# Side-chain substitutions in a minibinder against a Ryr domain protein

The target was a ryanodine receptor Ryr domain-containing protein from Burkholderiaceae.

Target sequence: MNVTQVARVVHEVERAYRMSVGETEVPSWEKASAQAREGAIFSVRAVAGGFMTPESTHEQWVREMTRLGWSRGDALDTEAKTHPHLIEYAALPREVQTRDALMVAVVRGALGIREPEDEEEAEAA

Starting minibinder sequence: MSVFDEFLEEVKEFMGLTDEEAEETREEVLRRAREYGLPKNFALYAWLVVNSKNPALKERFLWR

A model of the two together, with the target as the first chain:
């Protein structure tokens, strides 16, 4: 599968998940804006280039959000720069952990990317 | 062409960067990746979220 085909699968998996947890009006890939499709494509590129687990993906996101001045808060607040999931992966609610797990599983499966548990092999290279 | 180089070319086209701007972006992204212990593809993605005027990228980045 190419990156665009993988991004479509990711989008539809995430769409099904978001609807299962109560979100409405999540467009199909065919109805999504070009900007939203590009976002999915770029997120696949982000995961495709390294040793990715759901935990490591989340840790990278936390590091970047922290660098940008965000901190943990009770709700997402773009003015205050707070986000409720700026905590350790293990402390996340199970449904939140599922978001990273789905994305990583789809990208690895579709692109044939190795499991990060084999980090020792990658570091030796 | 590496996975990172392919991604950078897509970012260059998406942002309308000159060759010089793309190389400056490459250098900045790689420096940040080393400094903050980030995979370079993720560092480029984060750069794009901050520097793009596309609100869907930011919205997606905050959906976690």
């Amino acid at each position: 599968m190419n990156v665009t085909q993988v991004a479509r699968v990711v989008h539809e998996v995430e769409r099904a998940y978001r609807m299962s947890v109560g979100e409405t009006e999540v467009p199909s890939w065919e109805k999504a804006s070009a900007q939203a499709r590009e976002g999915a494509i770029f997120s696949v590129r982000a995961v495709a280039g390294g040793f990715m687990t759901p935990e490591s993906t989340h840790e990278q996101w936390v590091r970047e959000m922290t660098r940008l001045g965000w901190s943990r808060g009770d709700a997402l607040d773009t003015e205050a720069k707070t986000h409720p999931h700026l905590i350790e992966y293990a402390a996340l609610p199970r449904e939140v952990q599922t978001r990273d797990a789905l994305m990583v599983a789809v990208v690895r499966g579709a692109l044939g990317i190795r499991e990060p548990e084999d980090e020792e092999e990658a570091e030796a290279a | 062409m590496s996975v990172f180089d392919e991604f950078l070319e897509e970012v260059k086209e998406f942002m309308g960067l000159t060759d010089e701007e793309a190389e400056e972006t490459r250098e900045e992204v790689l420096r940040r990746a080393r400094e903050y212990g980030l995979p370079k593809n993720f560092a480029l993605y984060a750069w794009l979220v901050v520097n793009s005027k596309n609100p869907a990228l930011k919205e997606r980045f905050l959906w976690r």

All structures were predicted, and the binding outcomes were computed from them rather than measured.

## The first helix and the C-terminal end

The first design changed binder phenylalanine 7 to arginine. In the first helix, Phe7 had rested against the target's Phe42 and Arg45. Predicted affinity turned out far lower than for the starting design. The variant could not be placed reliably on the target, but losing an aromatic ring and bringing a positive charge near Arg45 were both plausible costs.

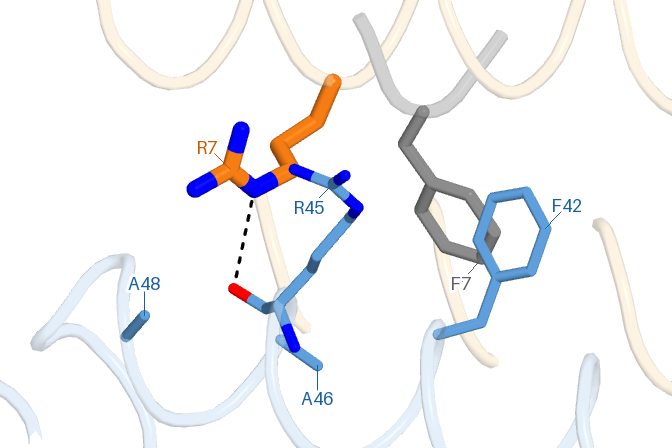
Phenylalanine 7 to arginine, with the old side chain in gray, the new one in orange and target Phe42, Arg45, Ala46 and Ala48 in blue. Here and below, any dashes link polar atoms that lie close in one sampled model; the text follows the consensus of the predictions, so the two can differ.

The next design combined phenylalanine 7 to serine with leucine 62 to glutamine. Binder Leu62, in the fourth helix, had touched target Met65 and Trp70 while its backbone hydrogen-bonded to His83. The pair was predicted to make the binder bind much worse. No dependable complex emerged. Both substitutions traded hydrophobic surface for polar groups, so either could have been responsible.

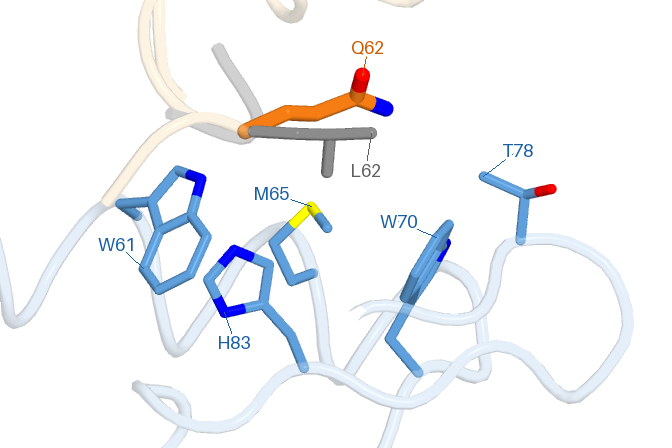
Leucine 62 to glutamine, near target Met65, Trp70 and His83.

In the binder's tail, tryptophan 63 to arginine replaced a ring that lay against target Glu14, Tyr17, Arg18 and Arg99. The computed effect on binding was favorable, and this became the best design so far. Arg63 touched only target Arg18, bringing like charges close together, so the contacts did not explain the gain.

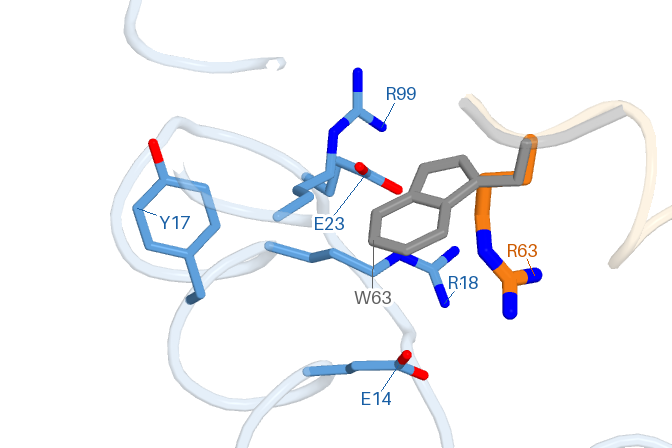
Tryptophan 63 to arginine, among target Glu14, Tyr17, Arg18 and Arg99.

With that arginine carried forward, phenylalanine 7 to valine was paired with leucine 38 to histidine. Binder Leu38, in a loop, had contacted target Gln60 and Arg63. The binder bearing both fell far short of the best design so far in predicted binding. His38 hydrogen-bonded to target Gln60, while Val7 kept target Arg45 but lost Phe42. The binder also shifted, and its Asn41 lost a hydrogen bond to the target. Valine may have been too small to replace the ring, although its effect was not isolated.

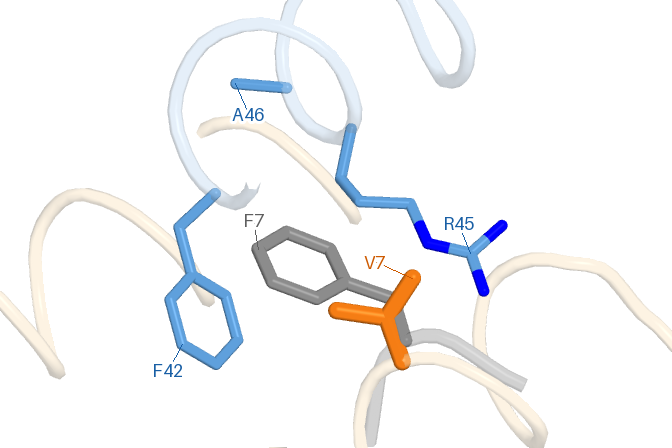
Phenylalanine 7 to valine, beside target Phe42, Arg45 and Ala46.

## The patches around target Gly49 and Met65

Valine 3 to phenylalanine came together with asparagine 41 to phenylalanine. Binder Val3 had only grazed target Ala48 and Gly49, while Asn41, in the third helix, had touched target Ala46 and hydrogen-bonded to the backbone of Arg45. With this variant, binding was expected to increase over the best design so far, and both substitutions were kept.

Phe3 now reached target Arg45, Ala48, Gly49 and Arg114, and Phe41 covered target Ala46, Gly49 and Gly50. Alanine and glycine leave a helix surface open, which probably suited a flat ring, though neither substitution could be credited alone.

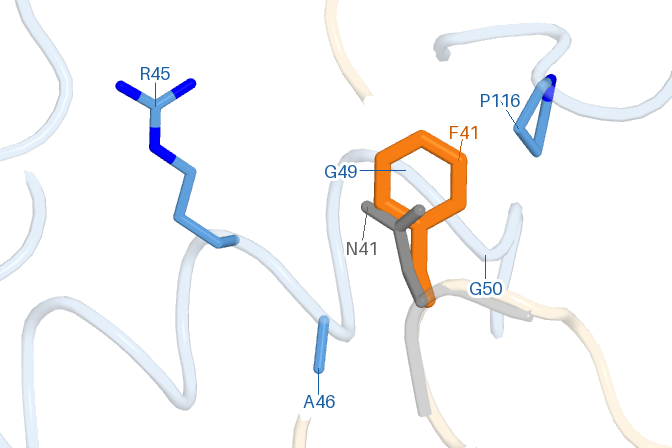
Asparagine 41 to phenylalanine, beside target Arg45, Ala46, Gly49 and Gly50.

The following design changed the new phenylalanine 3 to leucine, and leucine 62 to isoleucine. Binder Leu62 at this stage lay against target Met65, Trp70 and Leu76. Modelled affinity came out much lower. Leu3 made no lasting contact, and Ile62 lost target Met65 while keeping its other partners. Binder Arg32 and Leu38 also lost packing. Isoleucine branches next to the backbone and may have fitted this site poorly.

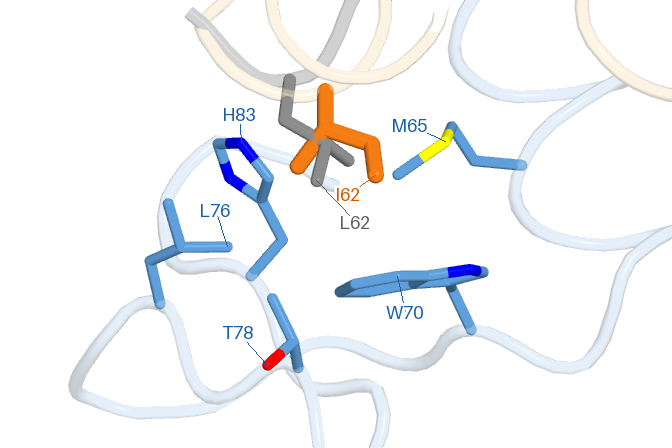
Leucine 62 to isoleucine, near target Met65, Trp70, Leu76 and His83.

On its own, phenylalanine 3 to glutamate replaced the ring beside target Arg45 and Arg114 with an acid. The binder was predicted to bind about as well as before, and Phe3 stayed. Glu3 found no stable partner, so the ring's contacts appeared dispensable. This pointed indirectly to position 41 for the earlier gain and position 62 for the preceding loss.

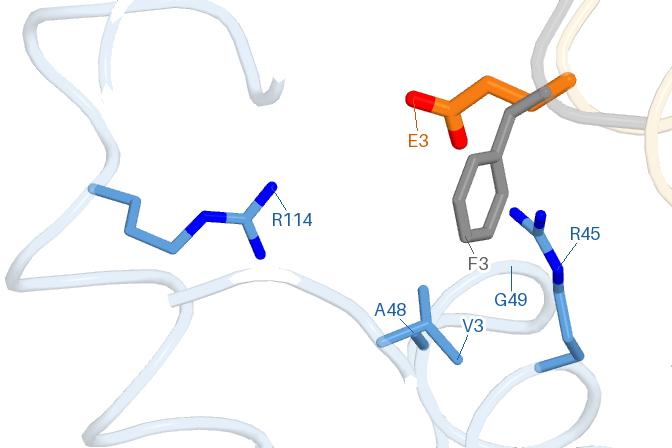
Phenylalanine 3 to glutamate, near target Arg45, Ala48, Gly49 and Arg114.

Phenylalanine 61 to leucine altered a fourth-helix residue that leaned on target Trp61 and Met65 and hydrogen-bonded to that tryptophan through its backbone. The predicted effect on binding was severely detrimental. No reliable binding arrangement was found. Since leucine is also hydrophobic, the site probably depended on the ring's size or flat shape.

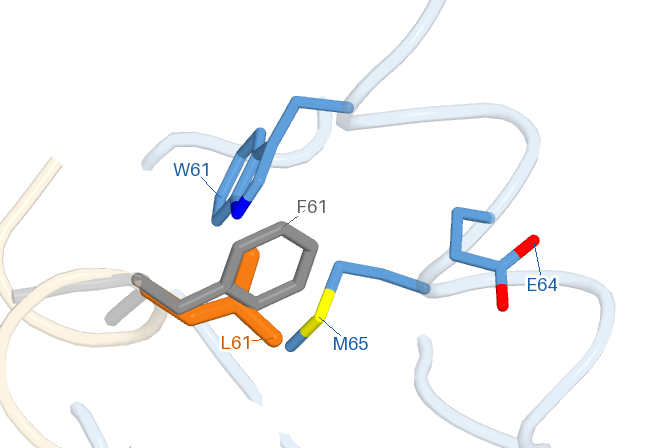
Phenylalanine 61 to leucine, beside target Trp61, Glu64 and Met65.

## Along the target helix bearing Phe42 and Arg45

Phenylalanine 41 to tryptophan was combined with arginine 60 to threonine. Binder Phe41 had covered the alanine and glycine patch, while Arg60 had formed a salt bridge with target Glu14 and a hydrogen bond with Ser43. In the predictions, this binder greatly underperformed the best design so far. Its placement was uncertain. Threonine was probably too short to preserve those polar bonds, and the larger ring may have added crowding.

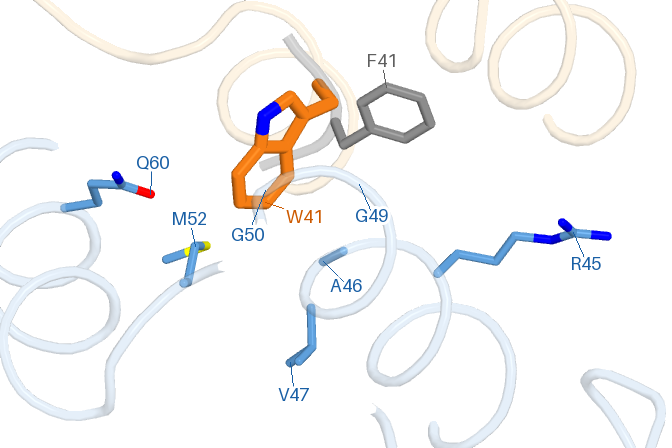
Phenylalanine 41 to tryptophan, near target Ala46, Gly49, Gly50 and Met52.

Another design joined phenylalanine 4 to isoleucine with leucine 57 to histidine. Binder Phe4 had only brushed target Glu120, whereas Leu57 had sat against target Gly39. With both in place, binding was expected to drop sharply. The model gave no trustworthy contacts, but a polar ring may have been hard to accommodate so close to the target helix.

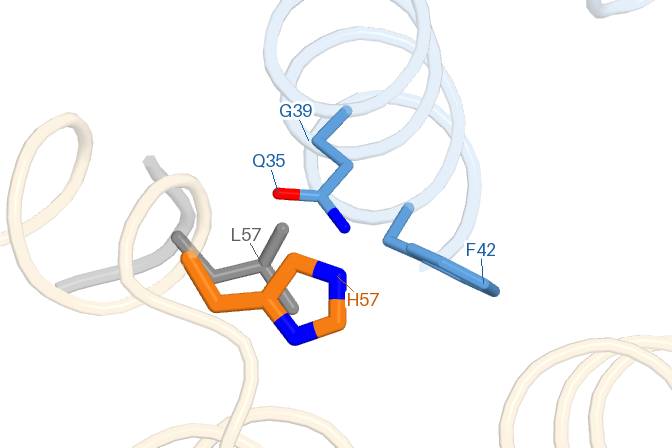
Leucine 57 to histidine, with the variant overlaid on the earlier design's pose near target Gln35, Gly39 and Phe42.

Phenylalanine 41 to isoleucine changed only the residue covering target Ala46, Gly49 and Gly50. Computed affinity turned out far lower. Ile41 no longer reached Gly50, and binder Glu6 lost its salt bridge to target Arg45. New hydrogen bonds from binder Asn54 to target Gln35 and Glu38 did not compensate. A phenyl ring seemed to cover this shallow surface better than a branched chain.

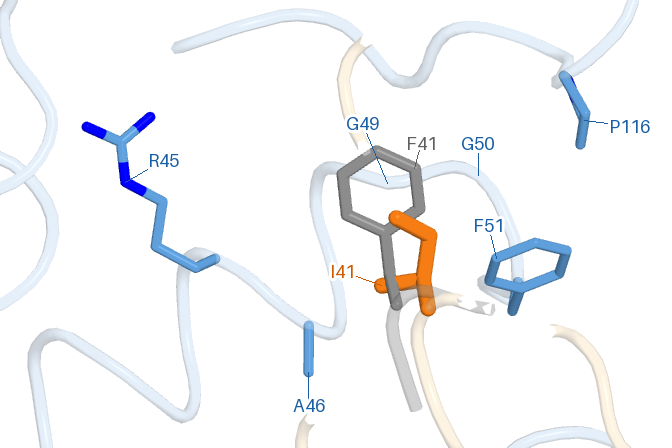
Phenylalanine 41 to isoleucine, beside target Ala46, Gly49 and Gly50.

Phenylalanine 14 to histidine accompanied leucine 57 to phenylalanine. Binder Phe14, in the first helix, had touched target Glu38 and Phe42, close to where Leu57 met target Gly39. Together they were predicted to make binding much weaker. Yet His14 kept both partners and hydrogen-bonded to Glu38, Phe57 added contact with target Phe42, and binder Asn54 gained hydrogen bonds. These contacts left the loss unexplained.

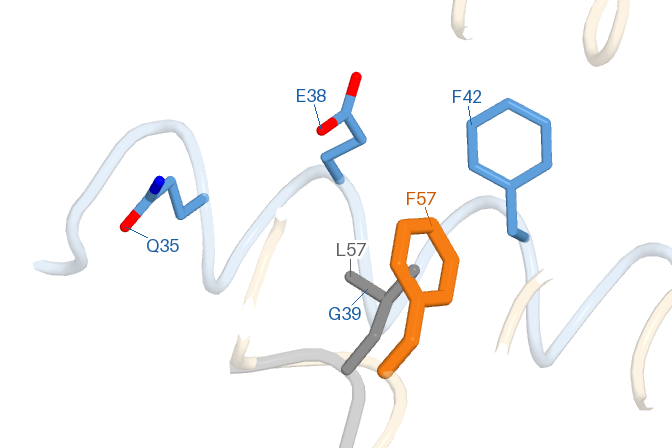
Leucine 57 to phenylalanine, near target Gln35, Glu38, Gly39 and Phe42.

Next came glutamate 10 to leucine with lysine 40 to tyrosine. Binder Glu10 had formed a salt bridge from the first helix to target Arg45, while Lys40 had scarcely met target Glu120. The modelled effect on binding was strongly unfavorable. The complex could not be predicted with confidence, but removal of the salt bridge was a reasonable suspect.

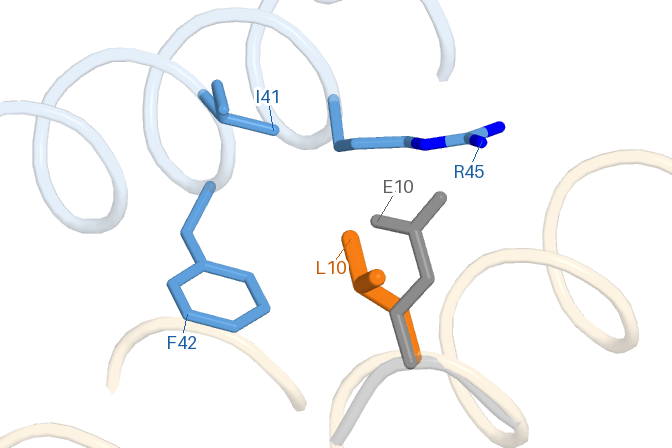
Glutamate 10 to leucine, with the variant overlaid on the earlier design's pose near target Ile41, Phe42 and Arg45.

Two neighbors in the binder's third helix then changed, phenylalanine 41 to asparagine and phenylalanine 42 to aspartate. The first had lain over the glycine patch, and the second against target Gln60, Trp61 and Glu64. The resulting binder trailed far behind the best design so far in predicted binding. Asn41 regained its hydrogen bond to the backbone of target Arg45 but packed only against Gly49, and Asp42 retained only target Gln60. Losing both rings probably hurt, as might placing an acid near target Glu64.

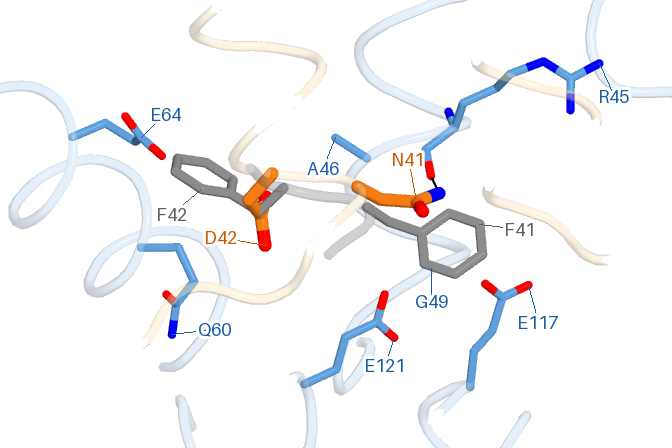
Phenylalanine 41 to asparagine and phenylalanine 42 to aspartate, near target Arg45, Gly49, Gln60 and Glu64.

Glutamate 10 to valine revisited the acid paired with target Arg45, this time alone. For this variant, binding was expected to decrease greatly. Val10 touched target Phe42, but the salt bridges to Arg45 from binder positions 6 and 10 both disappeared. A new one between binder Lys40 and target Glu121 did not make up for them. As the leucine variant had suggested, position 10 seemed to need its charge more than extra hydrophobic surface.

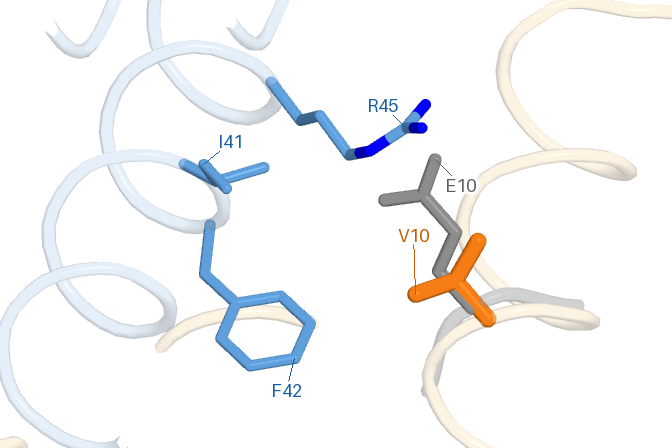
Glutamate 10 to valine, beside target Ile41, Phe42 and Arg45.

## The target acids Glu14 and Asp100

Arginine 60 to glycine changed the fourth-helix residue that ran across target Gly39 and Ala40 and bonded to Glu14 and Ser43. Predicted affinity was far lower afterward. Gly60 had no persistent contact with the target, and binder Arg63 lost its packing on target Arg18 and sat near the like-charged Arg99. As with threonine, the missing reach and charge were the likely cause, and glycine may also have loosened the helix.

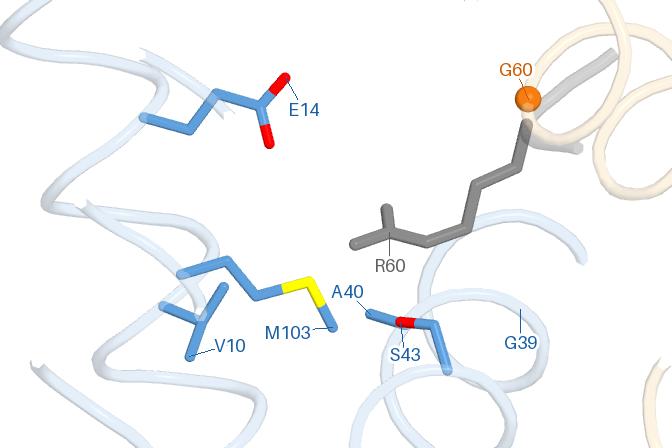
Arginine 60 to glycine, near target Glu14, Gly39, Ala40 and Ser43.

Lysine 58 to aspartate was paired with arginine 64 to tyrosine. Binder Lys58 had made only glancing contact with target Thr78. The terminal Arg64 had rested on target Trp61, formed a salt bridge with Asp100 and hydrogen-bonded through its backbone to His85. The substitutions were computed to make the binder bind far worse. No convincing placement resulted. Tyrosine's inability to keep the salt bridge offered one explanation, though the charge reversal at position 58 could also have mattered.

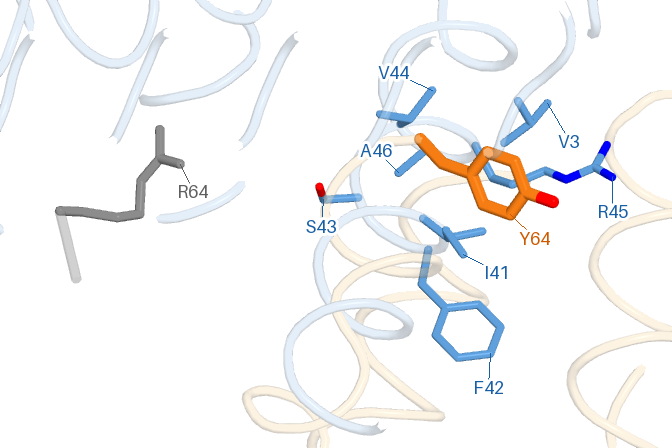
Arginine 64 to tyrosine, with the variant overlaid on the earlier design's pose and target Val3 and Ile41 through Ala46 drawn.

## Contacts with target Arg67 and Phe42

Tyrosine 36 to arginine came with leucine 48 to valine. Binder Tyr36, in the second helix, had touched target Arg67, and Leu48, in the third, had touched target Phe42. The binder bearing both was predicted to outperform the best design so far, and both were kept.

Each new residue retained the old partner, although Arg36 put a like charge beside target Arg67 and binder Arg32 lost its packing there. Elsewhere, binder Phe42 gained contact with target Met52, and binder Leu57 with target Phe42. The smaller valine may have let its neighbors settle closer, but the two substitutions were not tested separately.

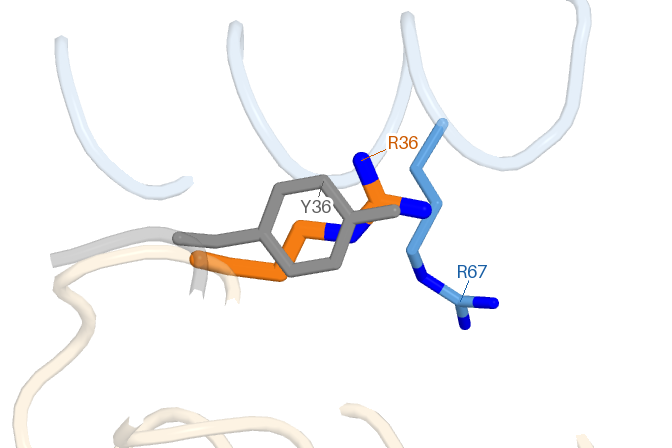
Tyrosine 36 to arginine, beside target Arg67.

## The interface as a whole

That design was the best overall, with predicted binding far better than at the start. It carried Phe3, Arg36, Phe41, Val48 and Arg63 in place of the original residues.

Final sequence: MSFFDEFLEEVKEFMGLTDEEAEETREEVLRRARERGLPKFFALYAWVVVNSKNPALKERFLRR

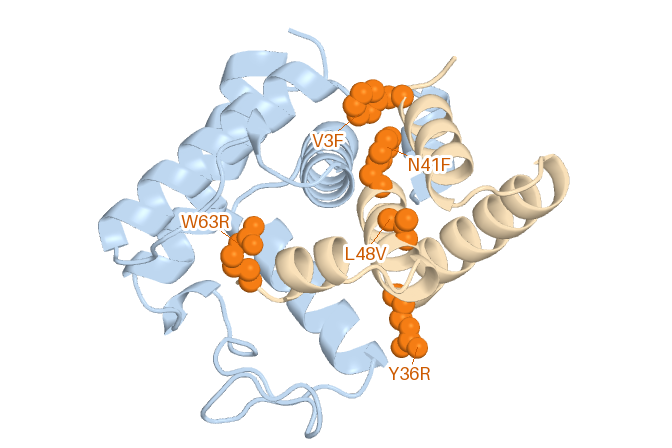
The final complex, with the target in pale blue, the binder in pale orange and the side chains that differ from the start as orange spheres.

The predictions favored phenylalanine at three binder positions in particular: 7 against target Phe42 and Arg45, 41 over target Ala46, Gly49 and Gly50, and 61 against target Trp61 and Met65. They also favored an acid at position 10 for target Arg45, and arginine at position 60 for target Glu14 and Ser43. A single substitution at each of these positions sharply weakened predicted binding.

Evidence for keeping binder Phe14, Phe42, Leu57, Leu62 and Arg64 was less direct because it came from paired substitutions, as did the support for Arg36 and Val48. Position 63 did better with arginine than tryptophan, and position 3 accepted either phenylalanine or glutamate.

Overall, the predictions argued against replacing the central rings with smaller or polar side chains, assuming that hydrophobic residues were interchangeable, or giving up the salt bridges to target Arg45 and Glu14, even when new contacts formed elsewhere.